Researcher: How does a nanobody grip a largely helical surface where greasy side chains lie among polar and charged ones? Our target is the putative pterin-4-alpha-carbinolamine dehydratase of Legionella pneumophila.

Target sequence: MTSDLSSKHCESCEGIGAALNSEQIKNLLPQLNTKWEVTEDNRIIKRAFSFKNFYETMAFVNAIAWIANIENHHPDLEVGYNYCRVHFMTHALNGLTHNDFICAAKIDKLLVD

Starting nanobody: EVQLLESGGGEVQPGGSLRLSCAASGFISAFDPLSWYRQAPGKQREWVSVIFFRGSTLYAESVKGRFTISRDNAKNTLYLQMSSLRAEDTAVYYCAKYETFGIARGFLLEYYWGQGTLVTVKP

Co-folded model of the target and the binder:
């Protein structure tokens, strides 16, 4: 099975009918880094990132902003001196969609060693 | 102020190769995303590729496997190696610097663009 979420593109909210159900989420979550967590009753995926310094933290934030703007799908971020916490949700549907997982997968590629 | 200058464009036969360069004057943080865009005649400008702070890259599906983006921080230069060129790759190619934090409103997003370099792939 070859699935590469990071190669896909987010759809506009107009084209999305409903938030993902729990079976769909169970199939998608393993395609992300294991540190992504599903919370808020299947409505949010989140991951915390830590860095050596503020320069690397802000470089990561800039990369996320680029991805989010290109995909027109944006996370909520908490940014500190050496950390960034990323939360994805599709607010229009009060839940998760493929868009949340696509963007998370692209973010995972920013730090692949 | 940052200025970007693309070079390396020209005419090429289908299947040929070209290497584009983007020289920057002024400060460019190694942490800023750098990207290539292109605009064919009569079409909207589209992104082609981006390189991020740790060297990870993304490519538009139409160029994946044929184009390679790279940067040389010592020379303050961004590159796009193009191979297996096709007629639909004919366009003016622009490099861009992406700046996340502007001065007016905190999280403002701004692009700085070069003047472009023309790539023509003969039919």
């Amino acid at each position: 099975m070859t699935s590469d979420l990071s190669s896909k593109h987010c759809e506009s909210c107009e084209g999305i009918g409903a938030a993902l159900n729990s079976e769909q989420i169970k199939n998608l979550l393993p395609q992300l880094n294991t540190k992504w967590e599903v919370t808020e009753d299947n409505r949010i995926i989140k991951r915390a990132f830590s860095f050596k310094n503020f320069y690397e933290t802000m470089a990561f934030v800039n990369a996320i902003a680029w991805i989010a703007n290109i995909e027109n799908h944006h996370p909520d971020l908490e940014v500190g001196y050496n950390y960034c916490r990323v939360h994805f949700m599709t607010h229009a549907l009060n839940g998760l969609t493929h868009n949340d997982f696509i963007c998370a997968a692209k973010i995972d590629k920013l730090l692949v060693d | 102020e940052v200025q970007l200058l693309e070079s390396g464009g020209g005419e090429v036969q289908p299947g040929g190769s070209l290497r584009l360069s983007c020289a920057a004057s002024g400060f460019i943080s190694a942490f800023d995303p750098l990207s290539w865009y292109r605009q064919a005649p009569g079409k909207q400008r589209e992104w082609v590729s981006v390189i991020f702070f740790r060297g990870s890259t993304l490519y538009a599906e139409s160029v994946k496997g044929r184009f390679t983006i790279s940067r040389d921080n010592a020379k303050n230069t961004l590159y796009l190696q193009m191979s297996s060129l096709r007629a639909e790759d004919t366009a003016v190619y622009y490099c861009a610097k992406y700046e996340t934090f502007g001065i007016a409103r905190g999280f403002l997003l701004e692009y700085y663009w070069g003047q472009g370099t023309l790539v023509t792939v003969k039919p």

Modeller: It must cover nonpolar patches without stranding polar groups. Structures and binding changes here are all computed, not measured in a laboratory. Numbering runs sequentially along each chain and follows no antibody scheme.

Researcher: Binder Val50 contacts target Trp66, binder Phe53 covers target Ala59, Phe60 and Ala63, and binder Tyr111 grazes target Trp66 and Ile70. Is V50M/F53V/Y111W better, worse or the same?

Modeller: Predicted worse, so the starting design remains the parent, our best so far. No reliable pose emerges to show which mutation is responsible.

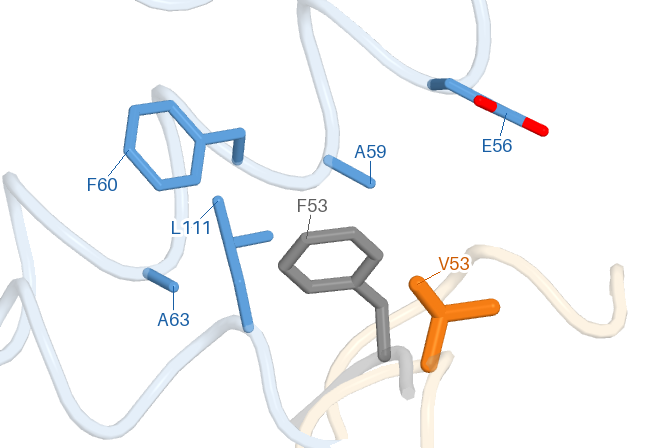
F53V is shown with target Ala59, Phe60 and Ala63, the old side chain gray, the new orange and the target's residues blue. Only one of the repeated predictions is pictured each time, with dashes for its possible hydrogen bonds; some don't hold up in repeat predictions, and the text doesn't count them.

Researcher: Binder Phe31 touches target Tyr55, Glu56 and Ala59, binder Arg54 forms a salt bridge with target Glu56, and binder Phe101 meets target Met58. Is F31T/R54L/F101V beneficial, detrimental or neutral?

Modeller: Detrimental in the prediction, with an uncertain pose. Removing two rings and a charge together may sacrifice too much.

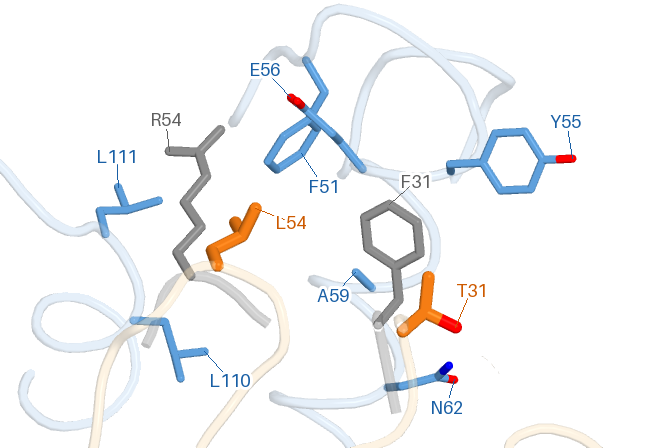
F31T and R54L appear with target Tyr55, Glu56 and Leu111.

Researcher: F31M/S35W/F52M replaces that same Phe31, plus Ser35, which skims target Trp66, and Phe52, which lies against target Ala63, Trp66, Ile67 and Leu110. Does it bind more poorly than the parent?

Modeller: Yes, by prediction, and its placement is unclear. Flexible methionines may substitute poorly for flat rings, or tryptophan may crowd the interface.

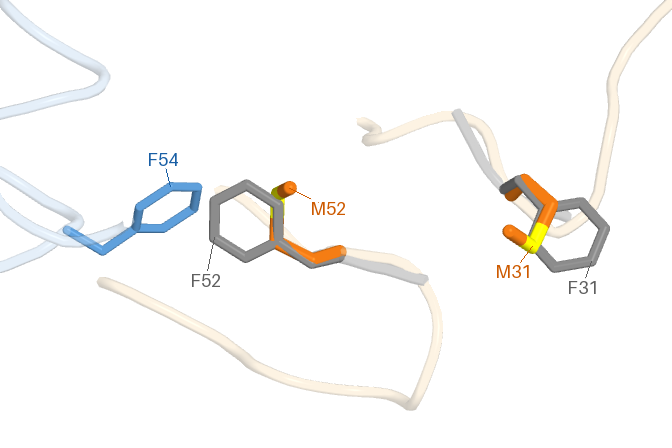
F52M and F31M appear with target Phe54, the old binder overlaid on the new pose.

Researcher: Binder Ser35 and Val50 sit by target Trp66, and binder Thr100 hydrogen-bonds to target Asn62. Is S35L/V50M/T100L favourable?

Modeller: Computed to be neutral, so the parent stays. Leu35 and Met50 both contact target Trp66, while Leu100 meets target Ala65 and bonds to Asn62 through its own backbone, perhaps making the threonine hydroxyl dispensable.

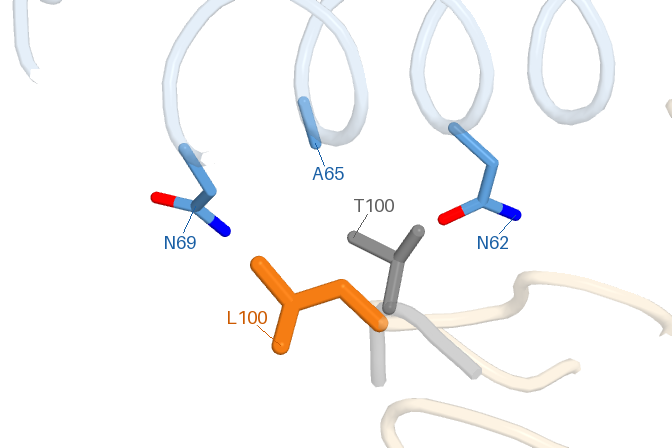
T100L appears with target Asn62, Ala65 and Asn69.

Researcher: Should F53Y, which adds a hydroxyl to the ring over target Ala59, Phe60 and Ala63, bind worse?

Modeller: No, about the same is expected, and it is not kept. Tyr53 retains target Ala59 and Phe60. The binder's Arg54 salt bridge disappears, but new contacts, including binder Tyr37 against target Ile70, may compensate.

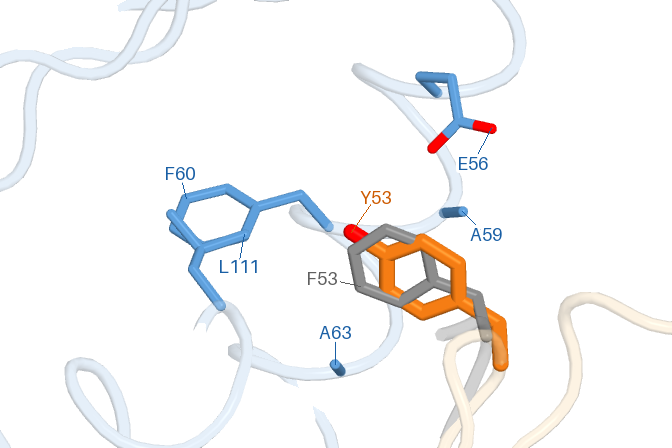
F53Y appears with target Ala59, Phe60 and Ala63.

Researcher: R54Y replaces the arginine that pairs with target Glu56 and touches Leu111. Gain, loss or neutral?

Modeller: A predicted loss, without a dependable pose. The missing charge is a tempting explanation, but F53Y loses that salt bridge harmlessly, so tyrosine's rigid bulk may also matter.

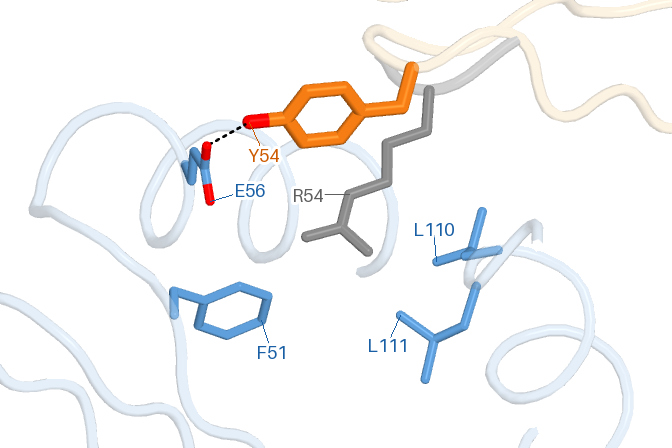
R54Y appears with target Glu56, Leu110 and Leu111.

Researcher: R54L/Y98F/E99S changes Arg54 again. Binder Tyr98 rests on target Ala65 and Trp66 and hydrogen-bonds to Asn69, while binder Glu99 has no lasting contact. Better, worse or the same?

Modeller: Slightly worse, as modelled. The pose is too uncertain to explain why, though every Arg54 replacement so far accompanies a decline.

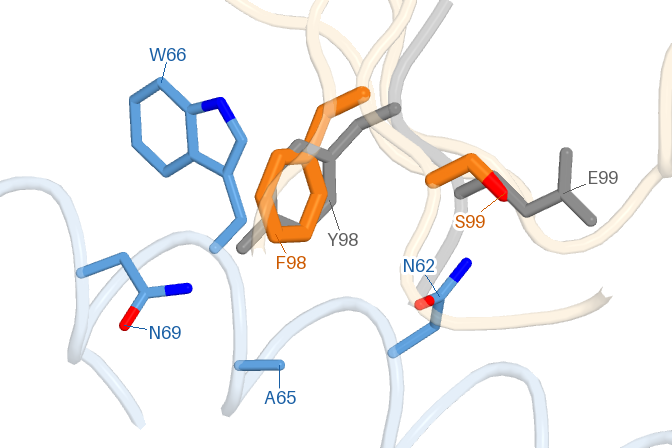
Y98F and E99S appear with target Ala65, Trp66 and Asn69.

Researcher: Binder Phe31 lies by target Tyr55, binder Ser56 touches target Leu110, and binder Phe107 has no consistent partner. Which label fits F31T/S56K/F107L: beneficial, detrimental or neutral?

Modeller: Neutral by prediction, leaving the parent unchanged. Thr31 hydrogen-bonds to target Asn62, Lys56 to the target backbone at Lys109 and Val112, and Leu107 reaches target Ala65 and His74. Losses elsewhere, including binder Phe52 against target Ile67, may offset these.

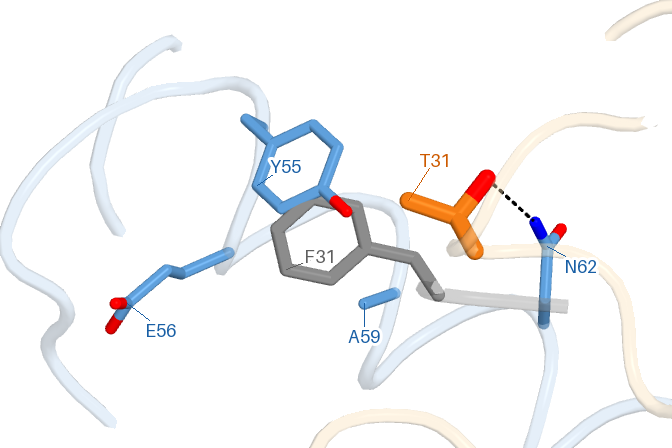
F31T appears with target Tyr55, Ala59 and Asn62.

Researcher: F31V/F52I/Y111W changes the rings beside target Tyr55, Trp66 and Ile70, respectively. Would a colleague be right to expect poorer binding?

Modeller: Yes, the prediction agrees, though it settles on no trustworthy pose. Both variants that replace Phe52 fare worse, suggesting its ring matters, but neither isolates it.

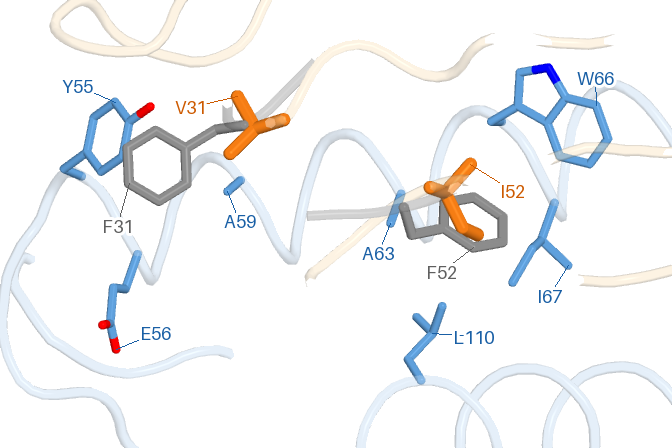
F52I and F31V appear with target Tyr55, Trp66 and Ile67.

Researcher: Binder Ser56 meets target Leu110, binder Leu58 brushes target Ile67, and binder Glu99 lacks a steady partner. Is S56K/L58M/E99T favourable?

Modeller: Yes, predicted favourable, and it becomes the parent. Lys56 keeps target Leu110 and hydrogen-bonds to the Val112 backbone. Binder Met58 and Thr99 make only glancing contacts, and target Leu111 passes from binder Arg54 to Phe53. Lysine's reach may help, but S56K also occurs in a neutral variant, so credit belongs to the combination.

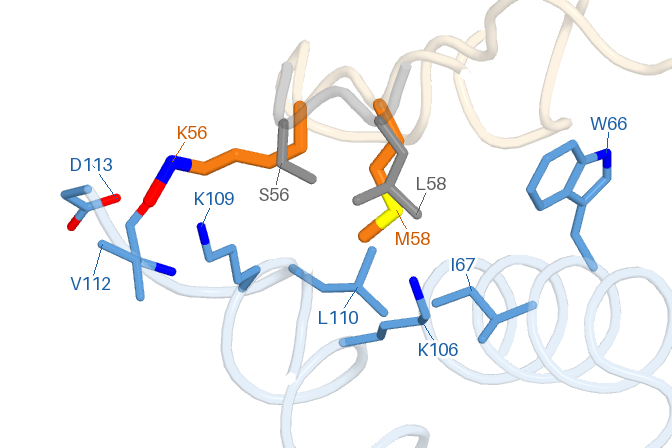
S56K and L58M appear with target Ile67, Leu110 and Val112.

Researcher: Binder Pro33 touches target Asn62 and Trp66, binder Tyr98 now hydrogen-bonds to target Asn69 and the Ala65 backbone, and binder Ile103 has no stable contact. Should P33V/Y98F/I103L bind worse?

Modeller: No, it is predicted to bind far better and is carried forward. Val33 keeps proline's partners, Phe98 covers target Ala65 and Trp66 without those hydrogen bonds, and Leu103 stays unengaged. The backbones of binder Phe31 and Thr100 gain hydrogen bonds to target Asn62. Removing proline may let the loops settle, although no mutation is isolated.

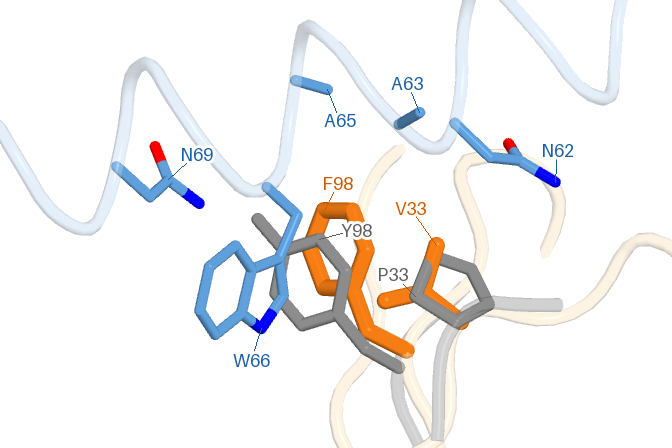
Y98F and P33V appear with target Asn62, Ala65 and Trp66.

Researcher: Binder Thr100 holds target Asn62 by backbone and side chain, while binder Phe101 and Arg105 have no regular partners. Is T100V/F101T/R105G a gain, a loss or neutral?

Modeller: Neutral, as computed, and not adopted. Val100 keeps the backbone bond and touches target Ala65. The other two positions remain unengaged, which probably explains their tolerance.

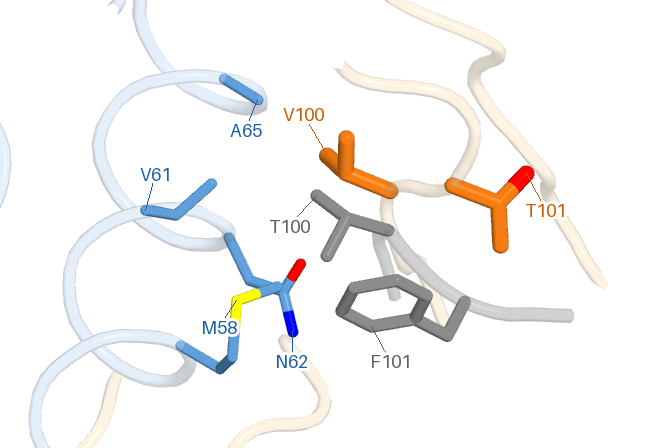
T100V and F101T appear with target Met58, Asn62 and Ala65.

Researcher: Binder Val50 meets target Trp66, binder Phe53 spans target Ala59, Phe60, Ala63 and Leu111, and binder Met58 now contacts target Leu110. How does V50M/F53Y/M58Q compare with the parent?

Modeller: Far worse in the prediction, with no convincing pose. V50M and F53Y each appear in neutral variants, so polar glutamine beside a leucine is a suspect, but so are the combination and the changed parent.

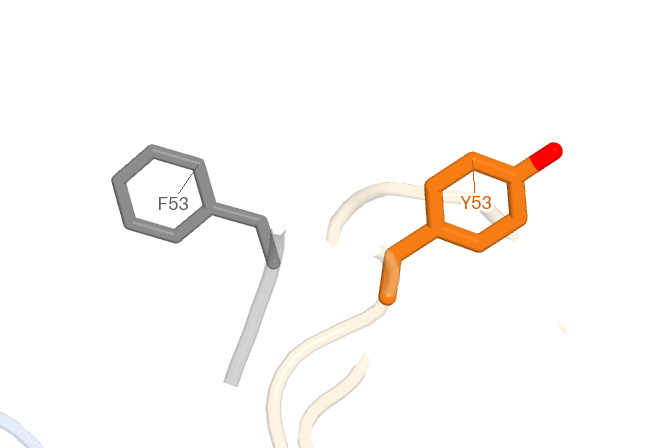
F53Y is shown with the old binder overlaid on the new pose and no target residue near enough to draw.

Researcher: F53W enlarges the ring on that same patch around target Phe60. Beneficial, detrimental or neutral?

Modeller: Slightly detrimental, as modelled. Trp53 retains the patch and hydrogen-bonds to target Glu56, but binder Lys56 and Tyr111 lose bonds to target Lys109 and Asn69, respectively. The larger ring may nudge the interface out of place.

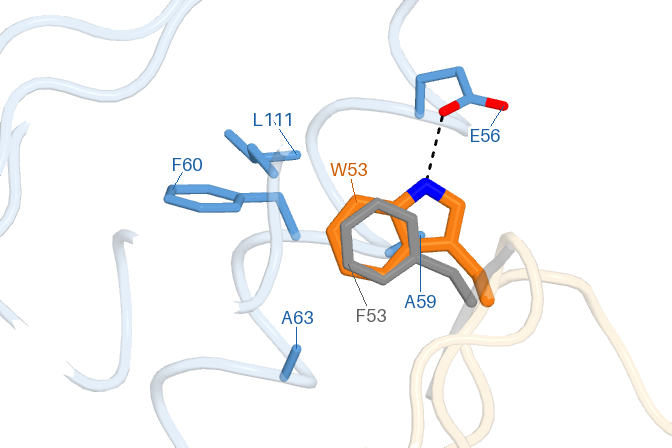
F53W appears with target Glu56, Phe60 and Leu111.

Researcher: T100V alone removes the hydroxyl that bonds to target Asn62. Is it true that binding weakens?

Modeller: No, predicted binding is comparable, and the parent stands. Val100 preserves the backbone bond, while binder Thr99 gains a hydrogen bond to target Asn62. As with leucine here, the hydroxyl seems optional.

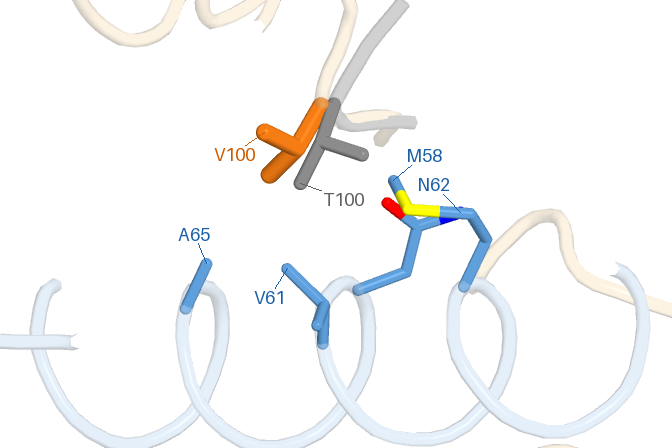
T100V appears with target Val61, Asn62 and Ala65.

Researcher: Is F53V favourable on its own, replacing the ring that spans target Ala59, Phe60, Ala63 and Leu111?

Modeller: No, it is predicted to be strongly unfavourable. Val53 reaches only target Ala59, binder Phe52 loses target Ile67, and the binder's Arg54 salt bridge breaks. Valine is probably too short to fill this patch and support its neighbours in this pose.

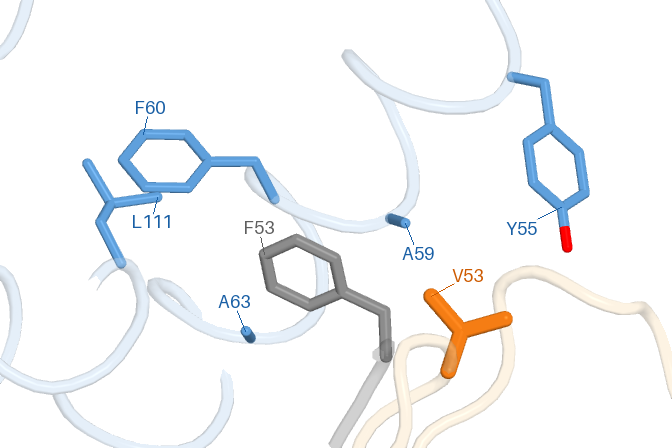
F53V appears with target Ala59, Phe60 and Leu111.

Researcher: F53Y/K56M/F98N changes that ring, the lysine at target Lys109 and Leu110, and the ring on target Ala65 and Trp66. Should it bind worse?

Modeller: No, it is computed to be about the same, and is not kept. The pose shifts: Tyr53 has no persistent contact, Met56 meets target Ile67, Lys106 and Lys109, and Asn98 hydrogen-bonds to target Tyr55. A different arrangement apparently compensates, which says little about tolerance in the parent's pose.

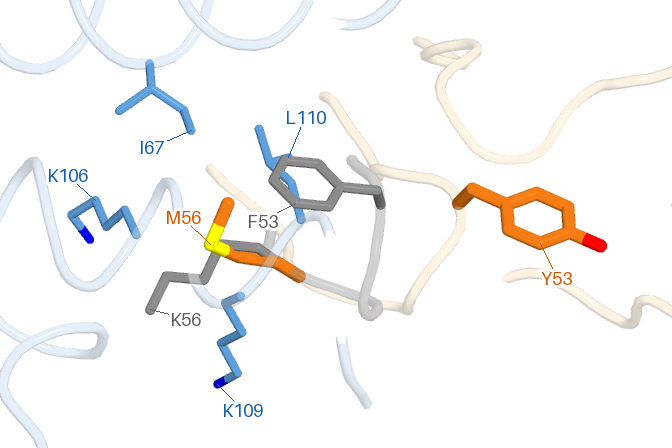
K56M and F53Y appear with target Ile67, Lys106 and Lys109, the old binder overlaid on the new pose.

Researcher: Binder Phe31 touches target Tyr55 and Ala59, and its backbone bonds to target Asn62. Is F31T alone a gain, a loss or neutral?

Modeller: A slight predicted gain, and it is kept. Thr31 makes the same contacts, so they do not explain the improvement, but the ring seems unnecessary in this parent.

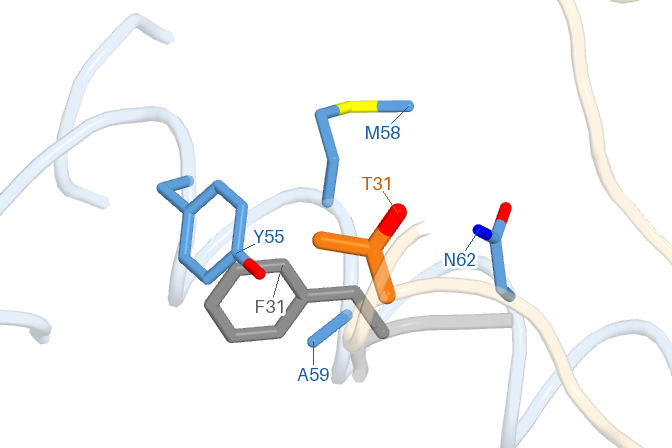
F31T appears with target Tyr55, Ala59 and Asn62.

Researcher: Which design is best overall?

Modeller: The one carrying F31T/P33V/S56K/L58M/Y98F/E99T/I103L. It is predicted to bind far better than the start, with a confidently modelled interface.

Final sequence: EVQLLESGGGEVQPGGSLRLSCAASGFISATDVLSWYRQAPGKQREWVSVIFFRGKTMYAESVKGRFTISRDNAKNTLYLQMSSLRAEDTAVYYCAKFTTFGLARGFLLEYYWGQGTLVTVKP

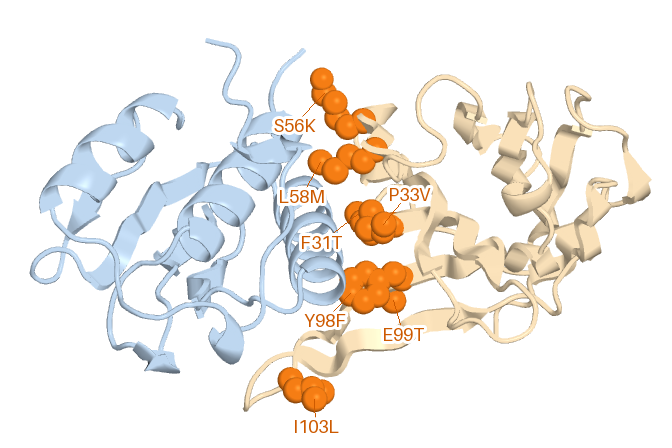
The whole final complex shows the target in pale blue and the binder in pale orange, with side chains that differ from the start as orange spheres.

Researcher: What does this target want from a binder?

Modeller: The predictions favour a hydrophobic centre. Binder Val33, Trp47, Val50, Phe52 and Phe98 surround target Trp66, while binder Phe53 covers target Ala59, Phe60, Ala63 and Leu111. Phenylalanine suits position 53: tryptophan is slightly worse, valine is far worse, and tyrosine brings no gain.

Around that centre, they favour polar anchors: binder Arg54 near target Glu56, binder Lys56 reaching the target backbone at Val112, and the backbones of binder Thr31 and Thr100 bonding to target Asn62. Small side chains suffice at those last two positions.

They favour keeping S56K/L58M/E99T and P33V/Y98F/I103L as sets, since individual contributions are unresolved. They argue against shrinking binder Phe53, replacing Arg54 with tyrosine and, less certainly, putting leucine at position 54 or removing the Phe52 ring.